# Side-chain replacements in a minibinder against a DUF4365 protein

The target is a DUF4365 domain-containing protein from Bacillota, possibly a single domain of it.

Target sequence: MELSSYGLDVYTSEVDDHGIDFVVKFNNRFIEFQVKSILRTDYIFMTKRHWDITNESLYLFLMIFEQGKEPQPFIIPATAWRVPTDLLKIRDYDGLKSEPEYGMNLSRKNRPLLEEFMIDHFIKKLESI

Starting minibinder: DEEKRERRRELYDELQRLIREYAIFLLALRSKAGRRNPELPRRLKILEEEMEKLWEILEEMEE

The predicted pose of the binder on its target:
């Protein structure tokens, strides 16, 4: 909205039960983003209640901070969790009261797996539509 | 300790706000109109510098 002069319509929500940080209208498509960052840890998660891996319009914007490096952004589609990998994890707590979750294991050995989620790849995909 | 914990939370929340703003401008820069707007690279650089400052402060507070 306020950013329309920059060619991007942005909508923010105060609804906490959705987990969405902002929605953008990009090339006539509505894209929903949740934002996460890594400051010191190698793992992030979203509860299944707040992360719908069947929603093709939902994306994670991930910012990684490391000593001696510039901050690095990545965009991961929620649907990527449909195929768990060493990077993309699903944790169910059967028999426990903890909520099931979707996670990313961002250990050093898994960091190269982020290459496919670099911003340029996301943009190229949207432009091909 | 309570004051330090509260300040850490405030700085962390501000950093998350800056990251969200950075994400928005980064996406705008990649749009057709945004590619030609020189203000977007300038805004992104300012945000990047602010995020780095906050992150450095947060790192020092872990000590």
């Amino acid at each position: 909205m306020e950013l329309s002069s920059y060619g991007l319509d942005v909508y923010t929500s105060e609804v906490d039960d959705h987990g969405i940080d902002f929605v953008v209208k990009f090339n006539n498509r509505f894209i929903e983003f949740q934002v996460k960052s890594i400051l010191r840890t190698d793992y992030i998660f979203m509860t299944k209640r707040h992360w719908d891996i069947t929603n093709e319009s939902l994306y994670l914007f991930l910012m990684i901070f490391e000593q001696g490096k510039e901050p690095q952004p990545f965009i991961i589609p929620a649907t990527a969790w449909r195929v768990p990998t060493d990077l993309l994890k699903i944790r169910d707590y059967d028999g426990l009261k903890s909520e099931p979750e979707y996670g990313m294991n961002l250990s050093r050995k898994n960091r190269p797996l982020l290459e496919e989620f670099m911003i340029d790849h996301f943009i190229k995909k949207l432009e091909s539509i | 300790d309570e004051e330090k914990r509260e300040r850490r939370r405030e700085l962390y929340d501000e950093l998350q706000r800056l990251i969200r703003e950075y994400a928005i401008f980064l996406l705008a820069l990649r749009s057709k109109a945004g590619r030609r707007n020189p203000e977007l690279p300038r805004r992104l650089k300012i945000l990047e510098e602010e995020m780095e400052k906050l992150w450095e402060i947060l790192e020092e507070m872990e000590e």

Every structure described here, and every gain, loss or lack of effect, is a computational estimate rather than a measurement.

## Both helices and the connecting loop

The first trial, I24D/M51S/E52Y/E59R, is predicted to be damaging relative to the starting design, which remains the template (the best design so far, on which each trial builds). Binder Ile24, in helix 1, lies against target Leu3, Val10 and Phe22; aspartate loses Val10 and brings charge into a nonpolar patch. In helix 2, Ser51 no longer reaches target Met63, and Arg59 gives up the salt bridge to target Arg40. New hydrogen bonds from Tyr52 to the target Gly68 backbone and from Arg59 to target Gln67 apparently do not compensate.

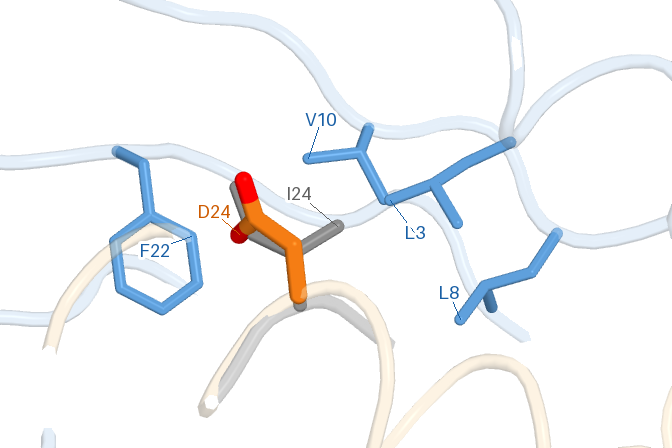
I24D near target Leu3, Val10 and Phe22, with the old side chain gray, the new one orange and target residues blue. In every panel, a dashed line is a polar contact in that particular model; the text goes by what most predictions agree on, which may be fewer bonds.

The calculation disfavors L26S/R30K. Binder Leu26 rests against target Phe61, Pro73 and Ile119, whereas serine only grazes Ile119. Lys30 preserves the arginine's salt bridge to target Asp120, so the lost hydrophobic contact at position 26 is the likelier cause.

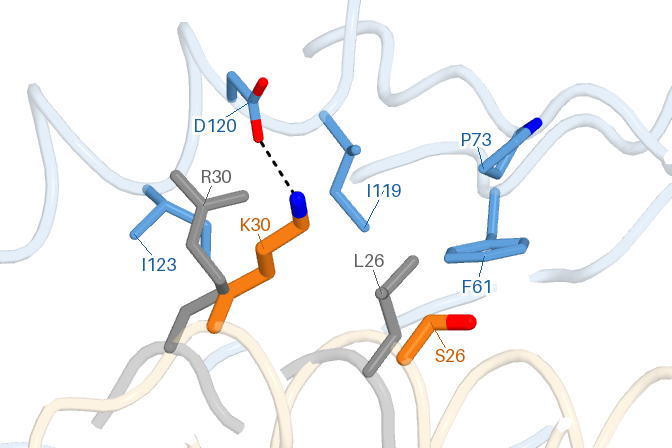
L26S and R30K with target Phe61, Pro73, Ile119, Asp120 and Ile123.

A23Y/A28E/R35D/E52D is predicted to be severely damaging. The variant has no reliably modelled binding mode, so only the old contacts offer clues. Binder Ala23 sits against target Phe22 and Phe61, where tyrosine may not fit, and Ala28 meets the nonpolar target Leu8. Asp35 removes the positive loop charge that paired with target Glu127, while Asp52 shortens a side chain touching target Pro71.

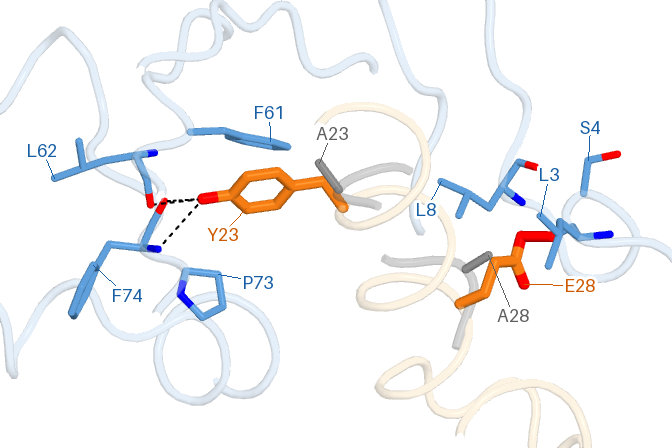
A23Y and A28E amid target residues including Leu3, Leu8, Phe61 and Pro73.

A23V/S31A/R35N/L40M is also strongly disfavored. Binder Val23, Ala31 and Met40 keep their predecessors' target partners: Phe22 and Phe61, Phe26, and Tyr6, respectively. Asn35 loses the salt bridge to target Glu127. The contacts do little to explain so large a decline, although branched valine may crowd its site and is less suited to a helix than alanine.

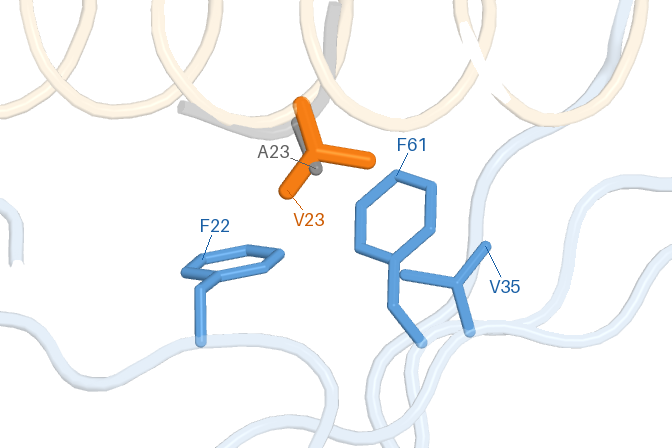
A23V beside target Phe22, Val35 and Phe61.

## The middle of helix 1

For A23H/L27V, the calculation predicts severe damage and settles on no dependable arrangement of the complex. Histidine introduces a polar ring in place of the small binder Ala23. Valine shortens binder Leu27, which reaches target Val24, Phe33 and Phe122. Crowding at one site and a cavity at the other are both plausible.

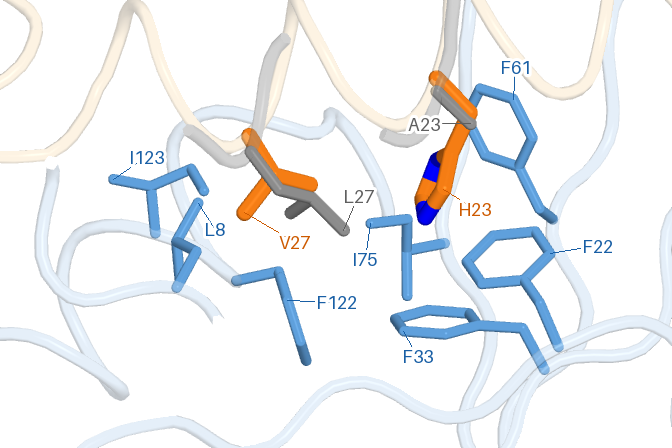
A23H and L27V with target Phe22, Phe33, Phe61 and Phe122.

L27F/L40F is strongly disfavored as well. Binder Phe27 leaves target Val24 and Phe33, lying instead against Phe122, Ile123 and Leu126, which suggests that the ring cannot occupy the leucine's recess. Binder Phe40 keeps target Tyr6 and adds Leu3, but binder Phe25 and Ala28 lose target Tyr6 and Leu8, respectively.

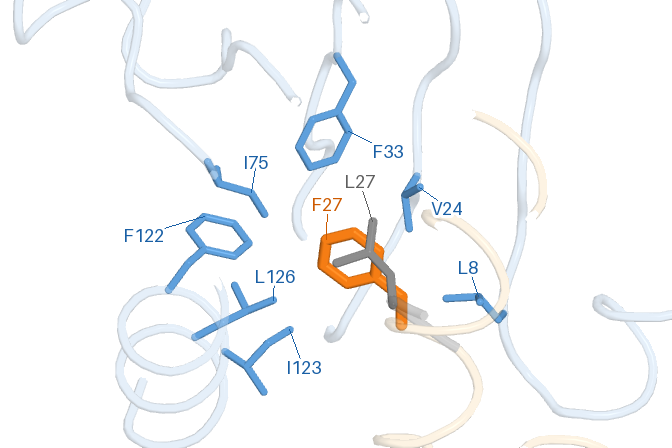
L27F among target Val24, Phe33, Phe122, Ile123 and Leu126.

The pair I24P/L27M is predicted to be damaging. Binder Pro24 retains the isoleucine's partners, but proline lacks the amide hydrogen that a helix needs and may distort it. Met27 keeps target Phe33 and Phe122 while exchanging Val24 for Ile75 and Ile123. Neighboring binder residues Phe25, Leu26 and Ala28 each lose contact with part of their site, consistent with a shifted helix.

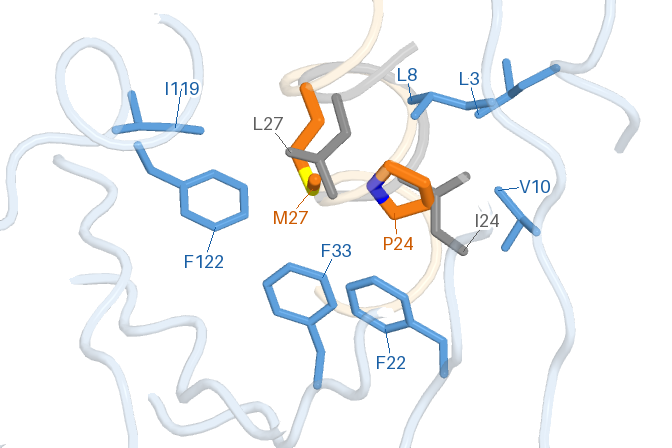
I24P and L27M with target Leu3, Val10, Phe22, Phe33 and Phe122.

## Binder position 26 and the end of helix 2

The calculation disfavors L26Y/E59D. Binder Tyr26 still meets target Pro73 and Ile119 but not Phe61, and binder residues 15, 19 and 51 lose hydrophobic contacts. Asp59 maintains the salt bridge to target Arg40 and adds a backbone hydrogen bond, so the poorer fit of the tyrosine is the more probable explanation.

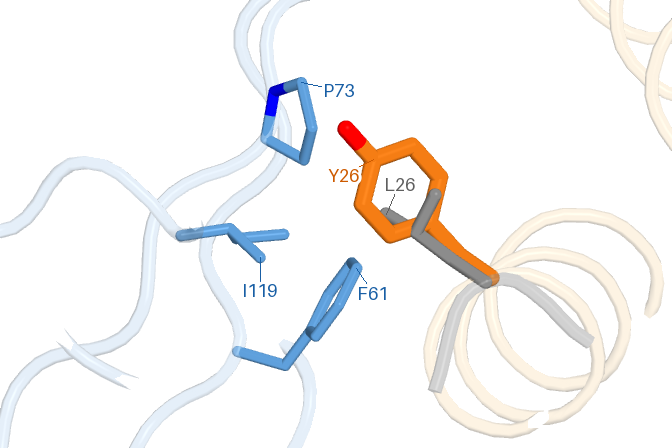
L26Y next to target Phe61, Pro73 and Ile119.

Damage is likewise predicted for L26W/W55M. Binder Trp26 abandons target Phe61 and Pro73, touching Ile119 and Ile123. In helix 2, Trp55 spans target Leu39, Phe65, Glu66 and Gln67, whereas methionine misses Glu66 and Gln67. The salt bridge from binder Glu59 to target Arg40 also disappears, and either replacement could be responsible.

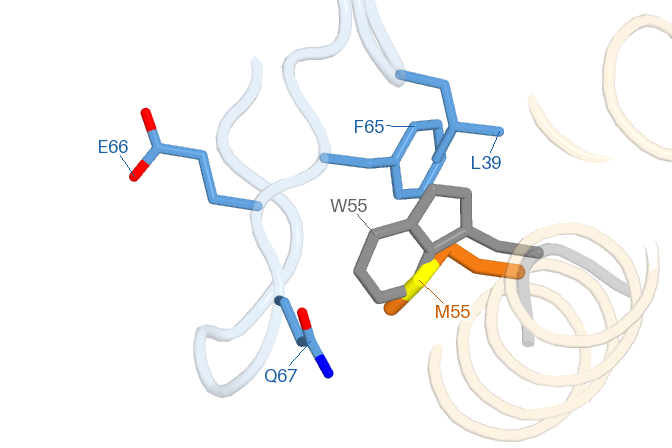
W55M with target Leu39, Phe65, Glu66 and Gln67.

## Around target Asp21 and Leu39

R5E/R20K is predicted to be advantageous and becomes the template. Binder Arg20 lies along target Asp21 and Phe22; in this model the lysine meets Val35 and forms a salt bridge with Asp21. Binder Trp55 also gains a hydrogen bond to the target Leu39 backbone. Position 5 has no persistent target contact with either residue, so any contribution from it is presumably indirect.

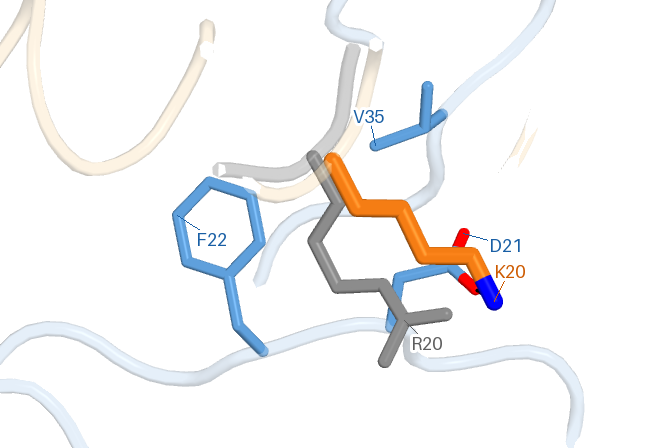
R20K beside target Asp21, Phe22 and Val35.

The calculation favors Q16H/W55Y, and both replacements are carried forward. Binder Gln16 hydrogen-bonds to target Ser37, whereas histidine bonds to Asp21 and rests its ring against Val35. Tyr55 covers the same surface as tryptophan, with its hydrogen bond going to the backbone of target Gln67 instead of Leu39. Both new residues combine a flat ring with a polar group, which may suit these partly polar sites.

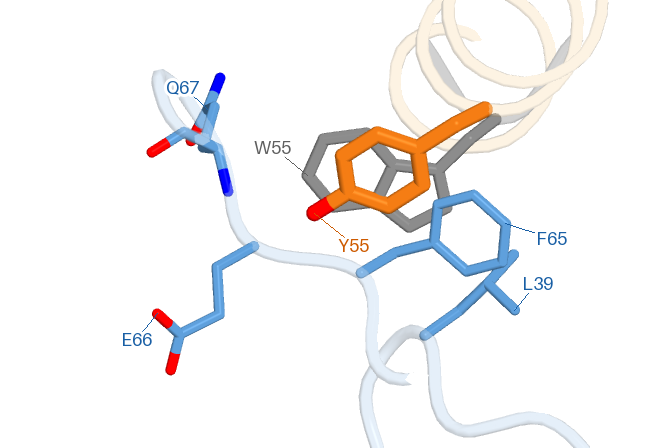
W55Y against target Leu39, Phe65, Glu66 and Gln67.

## The surface around target Phe22

A23G/L27V is predicted to be severely damaging. Binder Gly23 only brushes target Phe22 and Phe61. Leu27 in this template reaches target Phe22, Val24, Phe33 and Phe122, of which valine retains only Phe33. Shrinking both residues probably leaves the center of the interface underfilled.

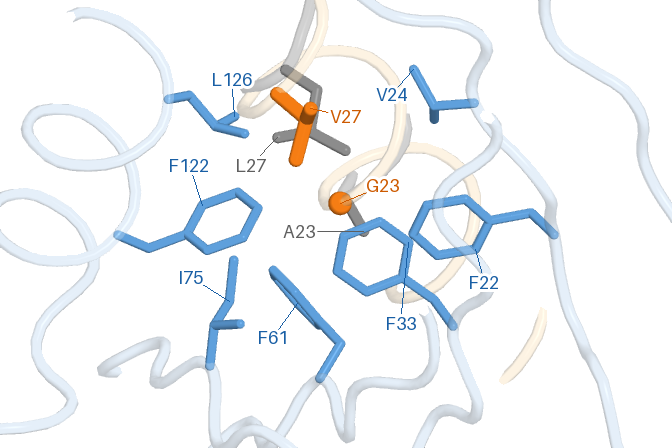
A23G and L27V with target Phe22, Val24, Phe33, Phe61 and Phe122.

K20R/I24Y is strongly disfavored and yields no trustworthy model of the complex. Arginine was already accommodated at binder position 20 in the starting design, so suspicion falls on Tyr24. Its ring may be too large for the space that isoleucine fills between target Leu3, Val10 and Phe22.

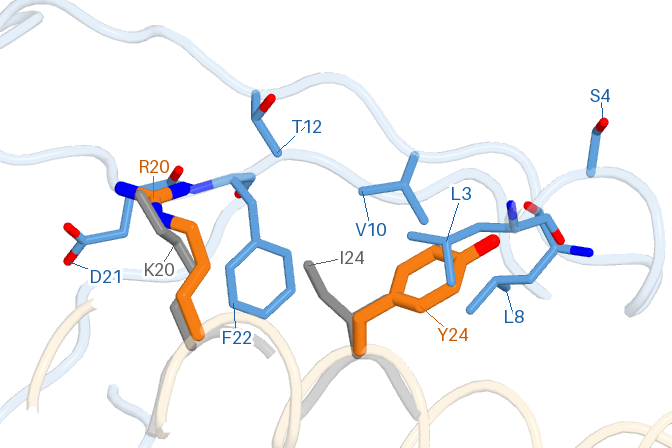
K20R and I24Y, laid onto the template's pose, with target Leu3, Val10, Asp21 and Phe22.

## The binder loop and its flanking helices

L15Q/S31L is predicted to be damaging. Binder Leu15 lies against target Leu39 and Phe65, while polar glutamine makes only glancing contact with Phe65. In the loop, Leu31 reaches target Phe26, Ile123 and Leu126, far more than serine does, although binder Arg35 loses its salt bridge to target Glu127. The loss at position 15 plausibly outweighs the added loop contact.

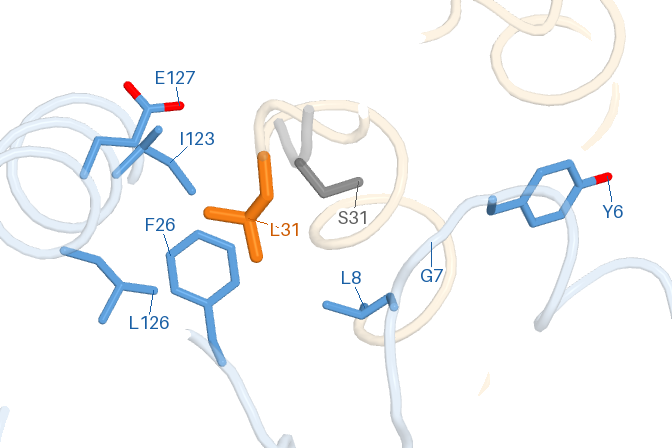
S31L near target Phe26, Ile123, Leu126 and Glu127.

The calculation also disfavors R30W/L40M. Binder Trp30 stays against target Asp120 and Ile123 but cannot form the arginine's salt bridge. Met40 loses the leucine's contact with target Tyr6 and scarcely reaches Leu3. Either loss could account for the result.

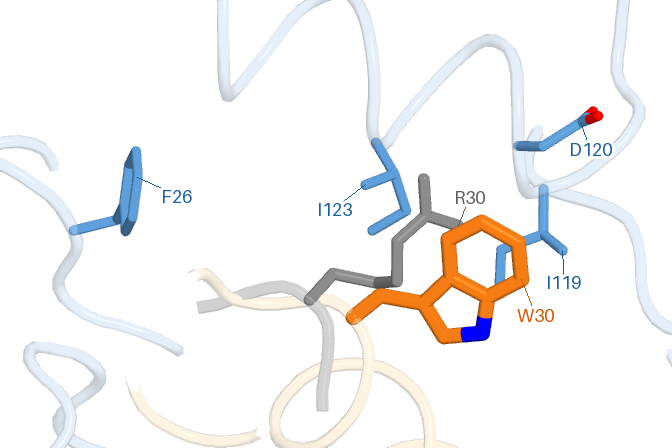
R30W with target Phe26, Ile119, Asp120 and Ile123.

I19V/K20R/S31L/L58I is predicted to be advantageous and supplies the new template. Binder Val19 keeps target Val35, Phe61, Met63 and Phe65, and Ile58 keeps target Leu39. The restored Arg20 lies along target Asp21, Phe22 and Val35, so lysine is not required there. Leu31 again meets target Phe26, Ile123 and Leu126, and again the Arg35 salt bridge is lost, but this time binder Leu15 is intact. The added hydrophobic contact in the loop is a reasonable explanation, though no variant isolates it.

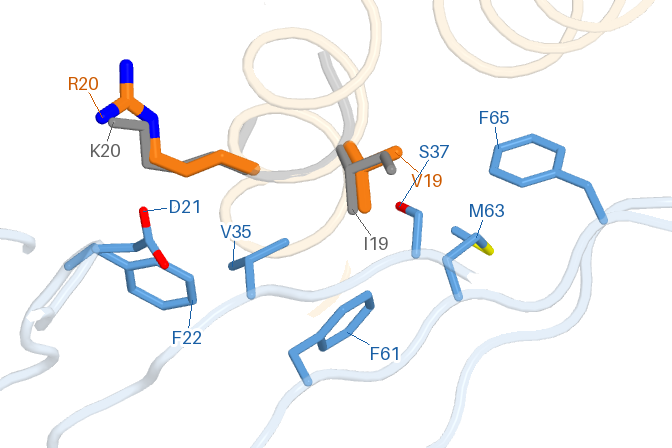
I19V and K20R with target Asp21, Phe22, Val35, Phe61, Met63 and Phe65.

## Central and peripheral helix positions

A23G/I46E is predicted to be tolerated, leaving the template unchanged. Binder Gly23 again makes only faint contact with target Phe22 and Phe61, and position 46 has no lasting target contact before or after. Glycine is therefore acceptable here, which suggests that L27V caused most of the damage in A23G/L27V, although the templates differ.

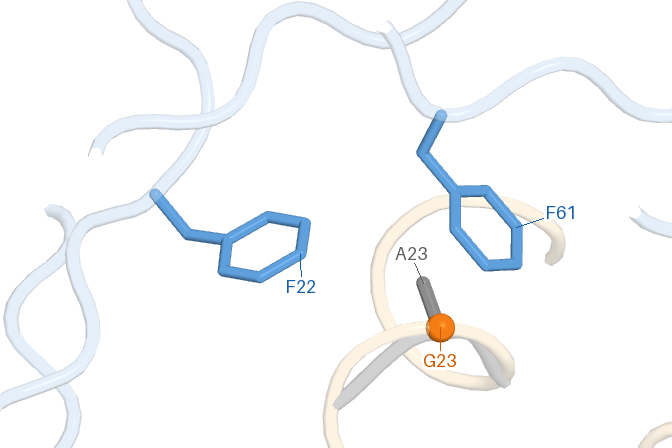
A23G beside target Phe22 and Phe61.

R8L/E62A is essentially neutral in the calculation and is not adopted. Binder position 8 does not consistently touch the target with either side chain. Ala62 still contacts target Arg40, and the template's salt bridge to that residue comes from binder Glu59, so the charge at position 62 appears dispensable.

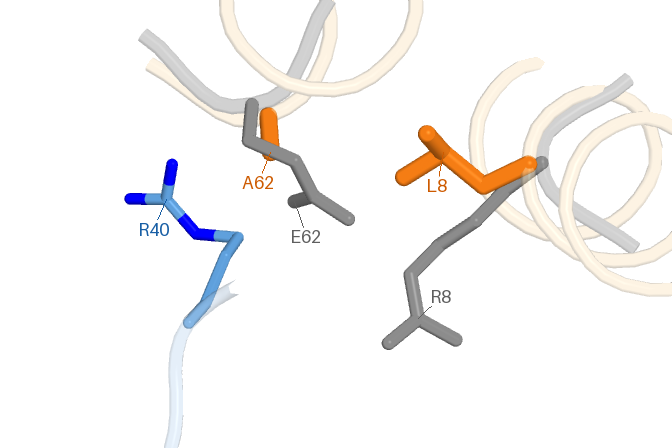
R8L and E62A, with target Arg40.

## The interface as a whole

The best design is the template produced by I19V/K20R/S31L/L58I. It differs from the start by R5E/Q16H/I19V/S31L/W55Y/L58I, position 20 having returned to arginine. The calculation strongly favors it over the starting design and models its interface with confidence.

Final minibinder: DEEKEERRRELYDELHRLVREYAIFLLALRLKAGRRNPELPRRLKILEEEMEKLYEIIEEMEE

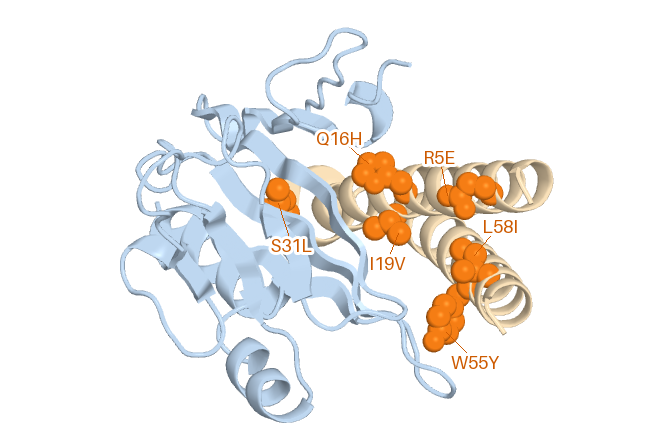
The final complex, with the target pale blue, the binder pale orange and side chains that differ from the start as orange spheres.

Although replacements were always tested in groups, the predictions consistently favor a hydrophobic helix 1 with closely matched side-chain sizes. They support leucine at binder position 27 against target Phe33 and Phe122, leucine at 26 against Phe61, Pro73 and Ile119, and isoleucine at 24 against Leu3, Val10 and Phe22. Position 23 suits alanine or glycine. Leu15, valine or isoleucine at 19, and Met51 cover the target surface around Phe65, while Leu31 and Leu40 meet target Phe26 and Tyr6, respectively.

At the margins, the favored designs place histidine at binder position 16 and arginine or lysine at 20 near target Asp21. They set Arg30 opposite target Asp120, Glu59 opposite target Arg40, and tyrosine at 55 across target Leu39 and Phe65 to Gln67. The predictions argue against anything larger than alanine at 23, aromatic rings at 24, 26 or 27, valine at 27, proline within helix 1, and polar side chains at 15, 24 or 26.